The target is a precorrin-2 dehydrogenase/sirohydrochlorin ferrochelatase family protein from Lachnoclostridium edouardi.

Target sequence: MRENHSYFPLFLSMEEKRFLFIGGGKVTARRLSALFSVLQEENGTKITVVSPKVLKEVENLENQGKLLWIKREFLDKDVENIDFVIAAADDISVNERAVKICREKGILVNDAGKKENCDFYFPAIAKKNDLIAGIIASGKNHKLAAKAGEAVRSLFGKITEEQDL

Starting nanobody (VHH), numbered sequentially along the chain: QVQLVESGGGLVQAEGSLRLSCLVSGDVSGVDYIGWYRQAPGKQREFVARILDDGDITYADSVRGRFTISKDNSKKTLYLQMGSLQPEDTAVYYCRLDARKSYWGQGTQVTVSS

This is the structural model for those sequences.
Amino acid sequence: MRENHSYFPLFLSMEEKRFLFIGGGKVTARRLSALFSVLQEENGTKITVVSPKVLKEVENLENQGKLLWIKREFLDKDVENIDFVIAAADDISVNERAVKICREKGILVNDAGKKENCDFYFPAIAKKNDLIAGIIASGKNHKLAAKAGEAVRSLFGKITEEQDL
Amino acid sequence: QVQLVESGGGLVQAEGSLRLSCLVSGDVSGVDYIGWYRQAPGKQREFVARILDDGDITYADSVRGRFTISKDNSKKTLYLQMGSLQPEDTAVYYCRLDARKSYWGQGTQVTVSS
Repeated sequence: MRENHSYFPLFLSMEEKRFLFIGGGKVTARRLSALFSVLQEENGTKITVVSPKVLKEVENLENQGKLLWIKREFLDKDVENIDFVIAAADDISVNERAVKICREKGILVNDAGKKENCDFYFPAIAKKNDLIAGIIASGKNHKLAAKAGEAVRSLFGKITEEQDL
Repeated sequence: QVQLVESGGGLVQAEGSLRLSCLVSGDVSGVDYIGWYRQAPGKQREFVARILDDGDITYADSVRGRFTISKDNSKKTLYLQMGSLQPEDTAVYYCRLDARKSYWGQGTQVTVSS
């Protein structure tokens, strides 16, 4: 029932944070790509994917040691010791069960299928050297956010080239 | 200074067996899992088996039923018992410990001849 929330952009320290992705489809793959665009190995960030099946690109990340894939359906216990949950299962009832459990335990959750259930969003990311920006369009217009992200990336390129140091 | 040192690799004939060991040295806290990965020539590295801190064990489908992972906490050693070995099991096998930081061993070569 969280419609029309105000969003405040924060930069989160990734040090030792634990993420749980429920589902192994395209949404999970895209969000993992976004996370890994800013992660460094020494951060100690832990990523778990729980799903009976995952896309090849998700399985490749497991093979590289970048995430833990639990090959089964989601269980309530999977949220234990998790900082952020991304509910991205195909089955809406699984996502809603995950949201309910997260609310009861005070765990931050993003429901990929239901914007009003989200405590946070994955932004469009622009990064160059030490510069980082995150952009959302209230979660409603992903194309606009992506276009803004490209424009900011171009701007970062220009600014860093003009600073010959 | 956490170090992982694998041993036990070598040349073995098809249908043979090998036992790999991975000695963990140094102080490690907050272990999420310990396991084995492998990389065959010209291929991407792949997951083989792992033991979670709660004892839950997972195997890749390609090795299930042929390989057994185990650990001895008193010796700080992870094992991989490999049976019914086939030429496609030829690879460098890496030990990985996933804790606060992630650690990899140097790898041990396993070669299975036909």

All structures and outcomes described here are computed predictions, and no binding has been measured.

Round 1 combines D32Y in the binder's CDR1 with D98W in CDR3, and predicted binding is greatly reduced. Asp32 and Asp98 form salt bridges with target Arg18 and Lys46, respectively. In their place, Tyr32 lies against target Lys46 and Leu68 and hydrogen-bonds to Thr48, while Trp98 meets target Lys46 and Leu67. In this background, the new contacts apparently do not repay the lost charge pairs. The starting design remains the reference, the best design so far.

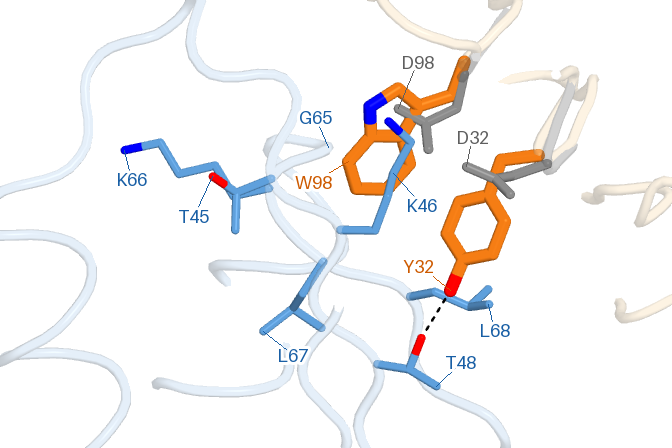
D32Y and D98W, with old side chains in gray, new ones in orange, and target residues including Lys46, Thr48, Leu67 and Leu68 in blue. In every panel, a dashed line is a polar contact in that particular model; only those that persist from model to model count as bonds in the text.

Round 2 makes D32Y alone, which the calculation disfavors. Tyr32 hydrogen-bonds to target Arg18 and rests against both Arg18 and Lys46, but a neutral hydroxyl may be a poor substitute here for the aspartate's salt bridge. The mutation is dropped.

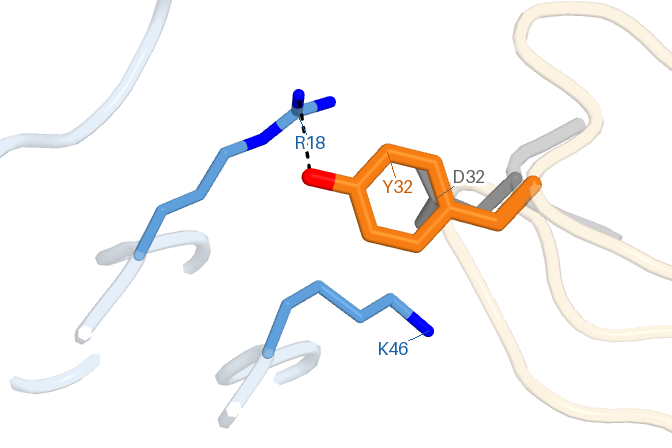
D32Y beside target Arg18 and Lys46.

With L52R in CDR2, round 3 leaves predicted binding essentially unchanged. Arg52 keeps the leucine's contact with target Leu68, plausibly through its hydrocarbon stem, while bringing a positive charge near target Arg72. The reference keeps Leu52.

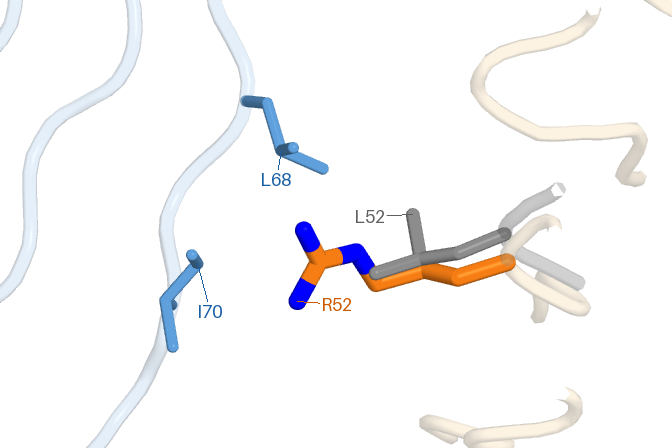
L52R with target Leu68 and Ile70.

Round 4 pairs D32Y with T58G in CDR2, and predicted affinity is higher. Tyr32 trades the salt bridge for packing against target Arg18 and Lys46, and binder Arg50 loses its salt bridge to target Glu62. Comparison with round 2 shows that T58G makes the difference when Tyr32 is present. The contacts do not explain why, since neither Thr58 nor Gly58 consistently touches the target. Both mutations enter the reference.

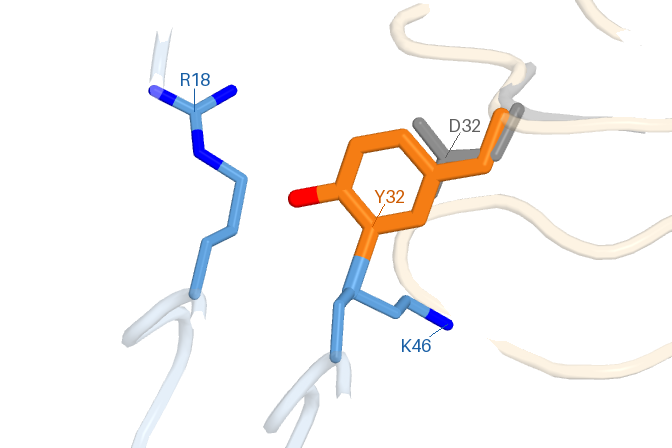
D32Y near target Arg18 and Lys46.

In round 5, D98P is strongly disfavored by the calculation. Proline gives up the salt bridge to target Lys46 and finds no lasting partner. Binder Ala99 also loses its backbone hydrogen bond to that lysine, and Tyr32 leaves target Arg18. Proline's rigid ring may reshape CDR3, at a cost that new backbone bonds from binder Gly30 and Ser102 to target Lys46 and Glu41 do not cover.

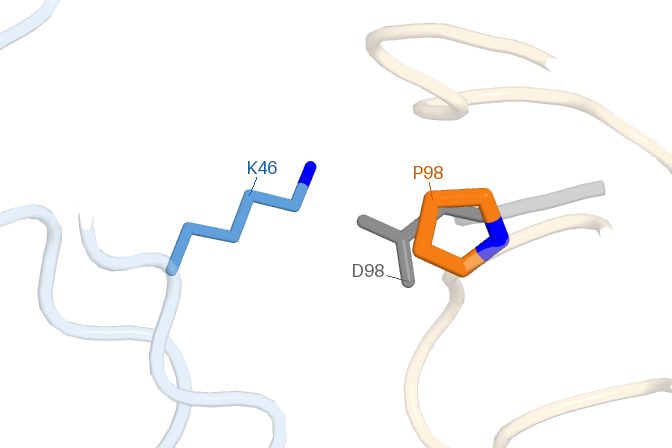
D98P next to target Lys46.

Round 6 introduces Y33Q in CDR1 and R100Y in CDR3, giving much lower predicted affinity. In the reference, Tyr33 sits against target Leu68, and Arg100 forms salt bridges with target Glu15 and Glu16. The variant cannot be placed reliably on the target, so its contacts are unknown, and neither mutation can be blamed separately.

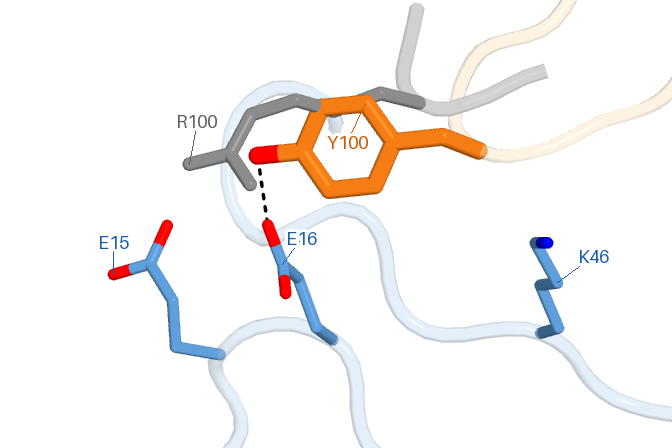
R100Y with target Glu15, Glu16 and Lys46.

Round 7 tries R100M, and predicted binding is reduced. Methionine is long but uncharged, and it only grazes target Glu16 and Gly44, which suggests that this acidic loop needs a polar partner. Other contacts go too: binder Tyr32 with target Arg18, binder Arg50 with the backbone of target Trp69, and binder Asp98 with target Lys46. Binder Arg45 gains a hydrogen bond to the backbone of target Gln64, but the reference stands.

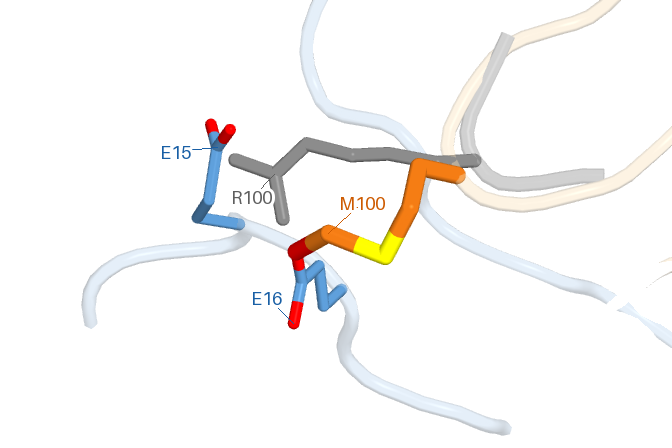
R100M facing target Glu15 and Glu16.

L52I and R100S come together in round 8, and predicted affinity is lower. Ile52 still touches target Leu68, whereas the short Ser100 has no stable contact to replace the arginine's salt bridges. Binder Asp98 and Ala99 lose their bonds to target Lys46, and Tyr32 again leaves target Arg18. The contacts point toward R100S, although the pair is not separated.

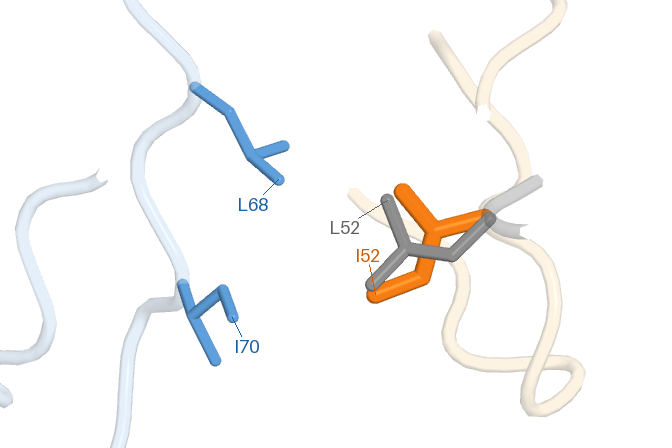
L52I beside target Leu68 and Ile70.

Round 9 changes CDR2 with R50D and D56E, and the calculation strongly disfavors the pair. Arg50 lies along target Leu68 and hydrogen-bonds to the backbone of target Trp69, while Asp56 only brushes target Arg72. No dependable binding arrangement emerges for the variant. Shortening Arg50 and reversing its charge is the more drastic change, and so the likelier cause.

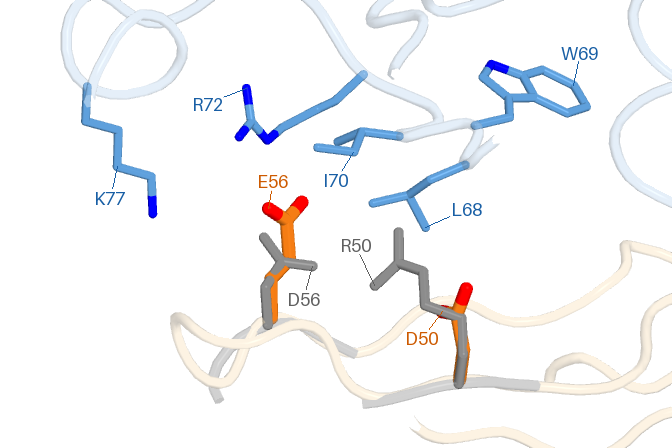
R50D and D56E laid onto the reference pose, near target Leu68, Trp69 and Arg72.

Round 10 makes L52Y, and predicted binding is sharply reduced. Leu52 makes a nonpolar contact with target Leu68, but with tyrosine the binder's position becomes uncertain. Since arginine is tolerated here, the trouble may be the breadth and rigidity of the ring more than side-chain length.

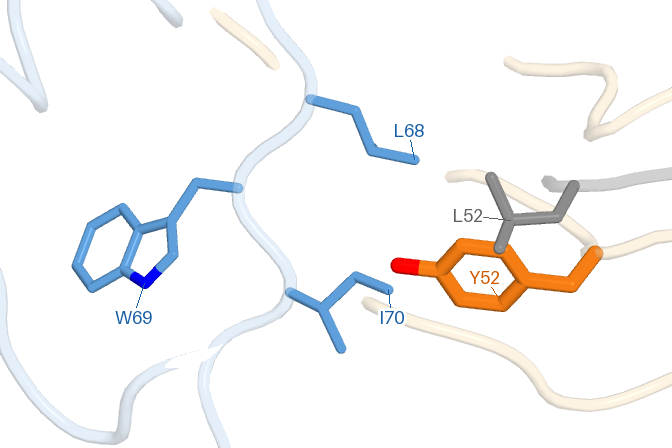
L52Y with target Leu68, Trp69 and Ile70.

In round 11, the CDR3 mutations R96T and S102N give far lower predicted affinity. Arg96 rests on target Gly65 and hydrogen-bonds to its backbone, whereas Ser102 has no regular partner. The variant's placement is too uncertain to interpret, but the old contacts make the loss of the arginine the more plausible cause.

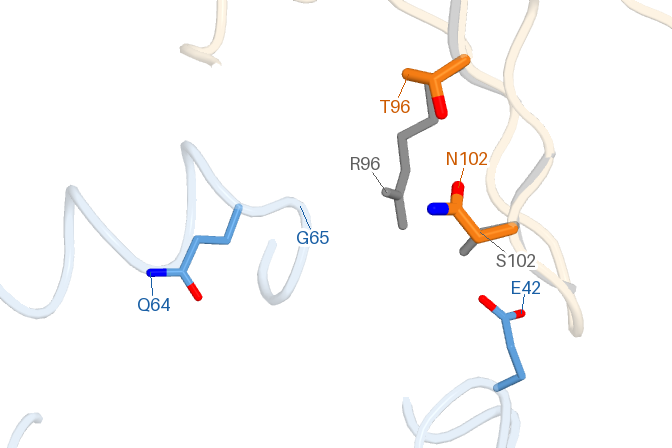
R96T and S102N laid onto the reference pose, with target Glu42, Gln64 and Gly65.

Round 12 tests R96N by itself, and it is heavily disfavored by the calculation. Again there is no trustworthy complex, so replacing Arg96 is enough to do the damage. Asparagine can donate hydrogen bonds, but like threonine it is uncharged and probably too short to reach the backbone of target Gly65.

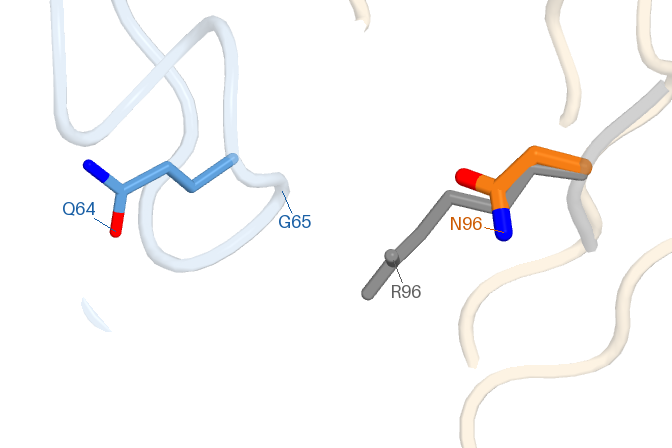
R96N laid onto the reference pose, beside target Gln64 and Gly65.

Round 13 combines Y32H with L52Y, and predicted binding is greatly reduced. The mutations alter the binder side chains that meet target Arg18, Lys46 and Leu68, and no reliable new contacts can be read. L52Y already has a large cost alone, so this says little about histidine at position 32.

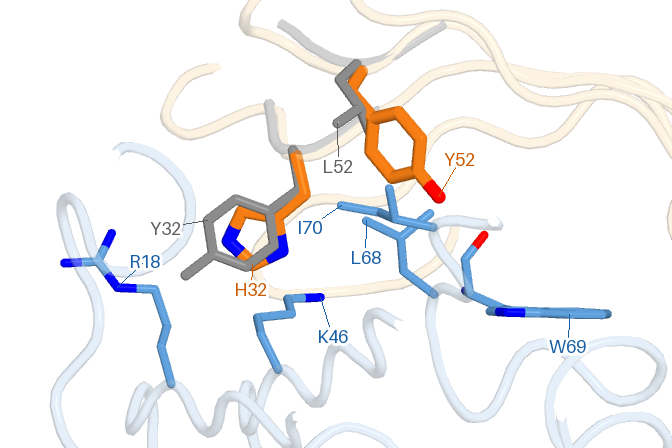
Y32H and L52Y laid onto the reference pose, with target Arg18, Lys46 and Leu68.

For D98N with A99I in round 14, predicted affinity is much lower. Both original residues hold target Lys46, Asp98 by a salt bridge and Ala99 by a backbone hydrogen bond. Lost charge, added bulk or both could be responsible, and the variant has no well-defined binding mode to settle the question.

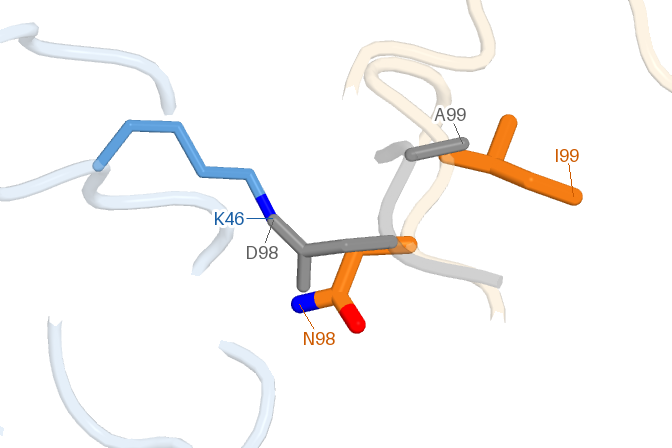
D98N and A99I laid onto the reference pose, next to target Lys46.

Round 15 applies D98W to the reference from round 4, and predicted binding is improved. The salt bridge gives way to an indole ring lying against target Lys46 and Leu67, both of which offer hydrocarbon surface. Binder Tyr32 gains a hydrogen bond to target Thr48, while binder Arg50 loses its bond to target Trp69. This design differs from the strongly disfavored one in round 1 only by T58G, a dependence the contacts leave unexplained. Trp98 is carried forward.

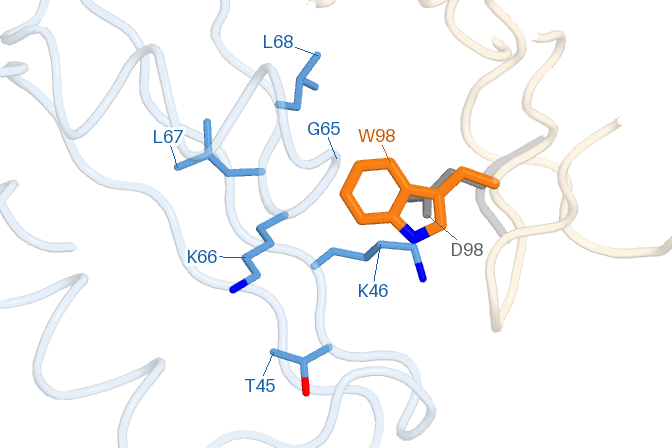
D98W among target Thr45, Lys46, Leu67 and Leu68.

Round 16 makes Y32D and L52G, which the calculation strongly disfavors. Asp32 forms salt bridges with target Arg18 and Lys46 but lacks the tyrosine's bond to target Thr48, and Gly52 has no side chain to reach target Leu68. Binder Trp98 now touches that leucine, and binder Arg50 regains target Trp69. These gains apparently cannot replace what Tyr32 and Leu52 together provide.

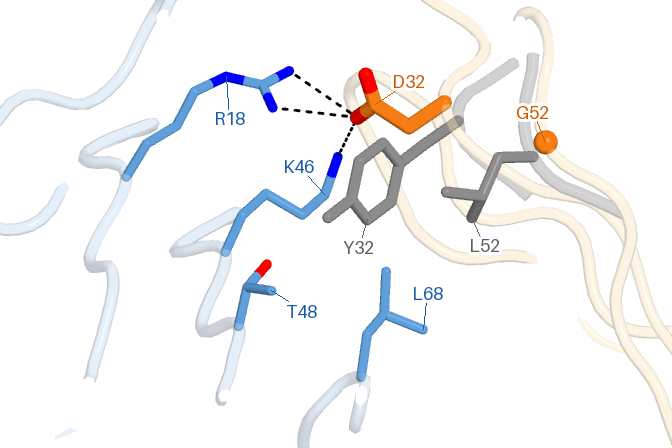
Y32D and L52G with target Arg18, Lys46, Thr48 and Leu68.

With W98S in round 17, predicted affinity is lower. Ser98 hydrogen-bonds to target Lys46 but gives up the ring's packing against that lysine and Leu67. Broad nonpolar contact seems worth more in this background than a small polar group, and Trp98 stays.

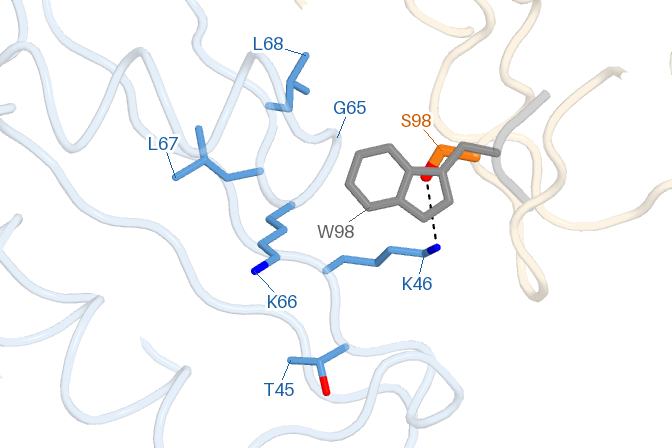
W98S near target Lys46, Gly65 and Leu67.

Round 18 pairs Y32W with R100Y, and the calculation favors the result. Trp32 loses the hydrogen bond to target Thr48 but spans target Lys46 and Leu68. Tyr100 gives up the arginine's salt bridges and its bond to the backbone of target Glu42. It instead lies along target Glu15, Glu16, Asn43 and Gly44, hydrogen-bonding to Glu15 and pairing backbone to backbone with Gly44. Binder Ser102 gains hydrogen bonds to target Glu42, while binder Trp98 and Ala99 release target Lys46. CDR3 appears to settle toward the target loop around Asn43, though neither mutation can take the credit alone. Both are kept.

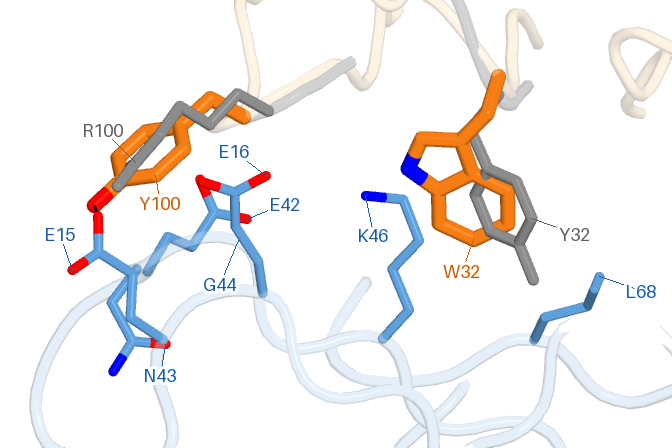
Y32W and R100Y with target Glu15, Glu16, Asn43, Gly44, Lys46 and Leu68.

The best design overall is the one from round 18, which carries D32W, T58G, D98W and R100Y relative to the start. Its predicted affinity is far higher than the starting design's, and its interface is modelled with confidence.

Final sequence: QVQLVESGGGLVQAEGSLRLSCLVSGDVSGVWYIGWYRQAPGKQREFVARILDDGDIGYADSVRGRFTISKDNSKKTLYLQMGSLQPEDTAVYYCRLWAYKSYWGQGTQVTVSS

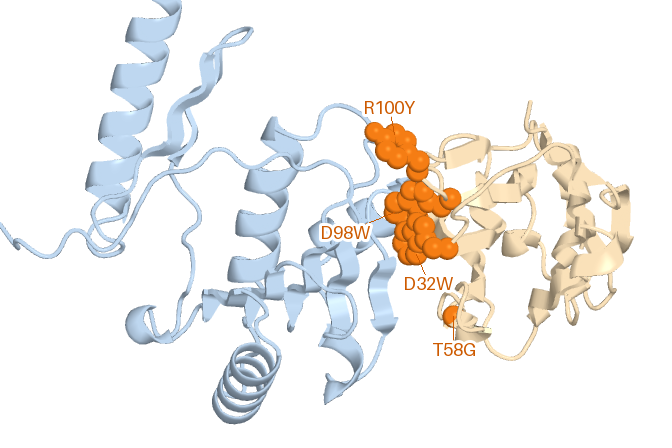
The whole final complex, with the target in pale blue, the binder in pale orange and the side chains that differ from the start as orange spheres.

The predictions favor a binder that covers the target's strand residues Lys46 and Leu68, and neighboring Leu67, with aromatic and aliphatic side chains. Binder Trp32, Tyr33, Arg50 and Leu52 gather around target Leu68, and Trp98 covers target Leu67. Binder position 96 favors a long, positive arginine, which reaches the backbone of target Gly65 and, in the final design, pairs with target Glu42. Position 100 suits a large side chain that can bond to the target's Glu15 and Glu16 loop: arginine, or tyrosine in company with Trp32.

The framework also contributes, although it is never varied. Binder Tyr37, Arg45, Glu46 and Phe47 meet the target from Glu62 to Gly65, and binder Asp61 pairs with target Lys71. Binder Gly58 is worth keeping despite having no steady partner, because Tyr32 and Trp98 are favored only in its presence.

On the binder, the predictions argue against shortening Arg96 and against tyrosine at 52, proline or serine at 98, and methionine at 100. Y33Q, R50D, L52G, R100S, D98N and A99I also deserve caution, though each is disfavored only as part of a pair. The starting salt bridges can be traded for aromatic contact, but whether the calculation favors that trade depends on the rest of the sequence.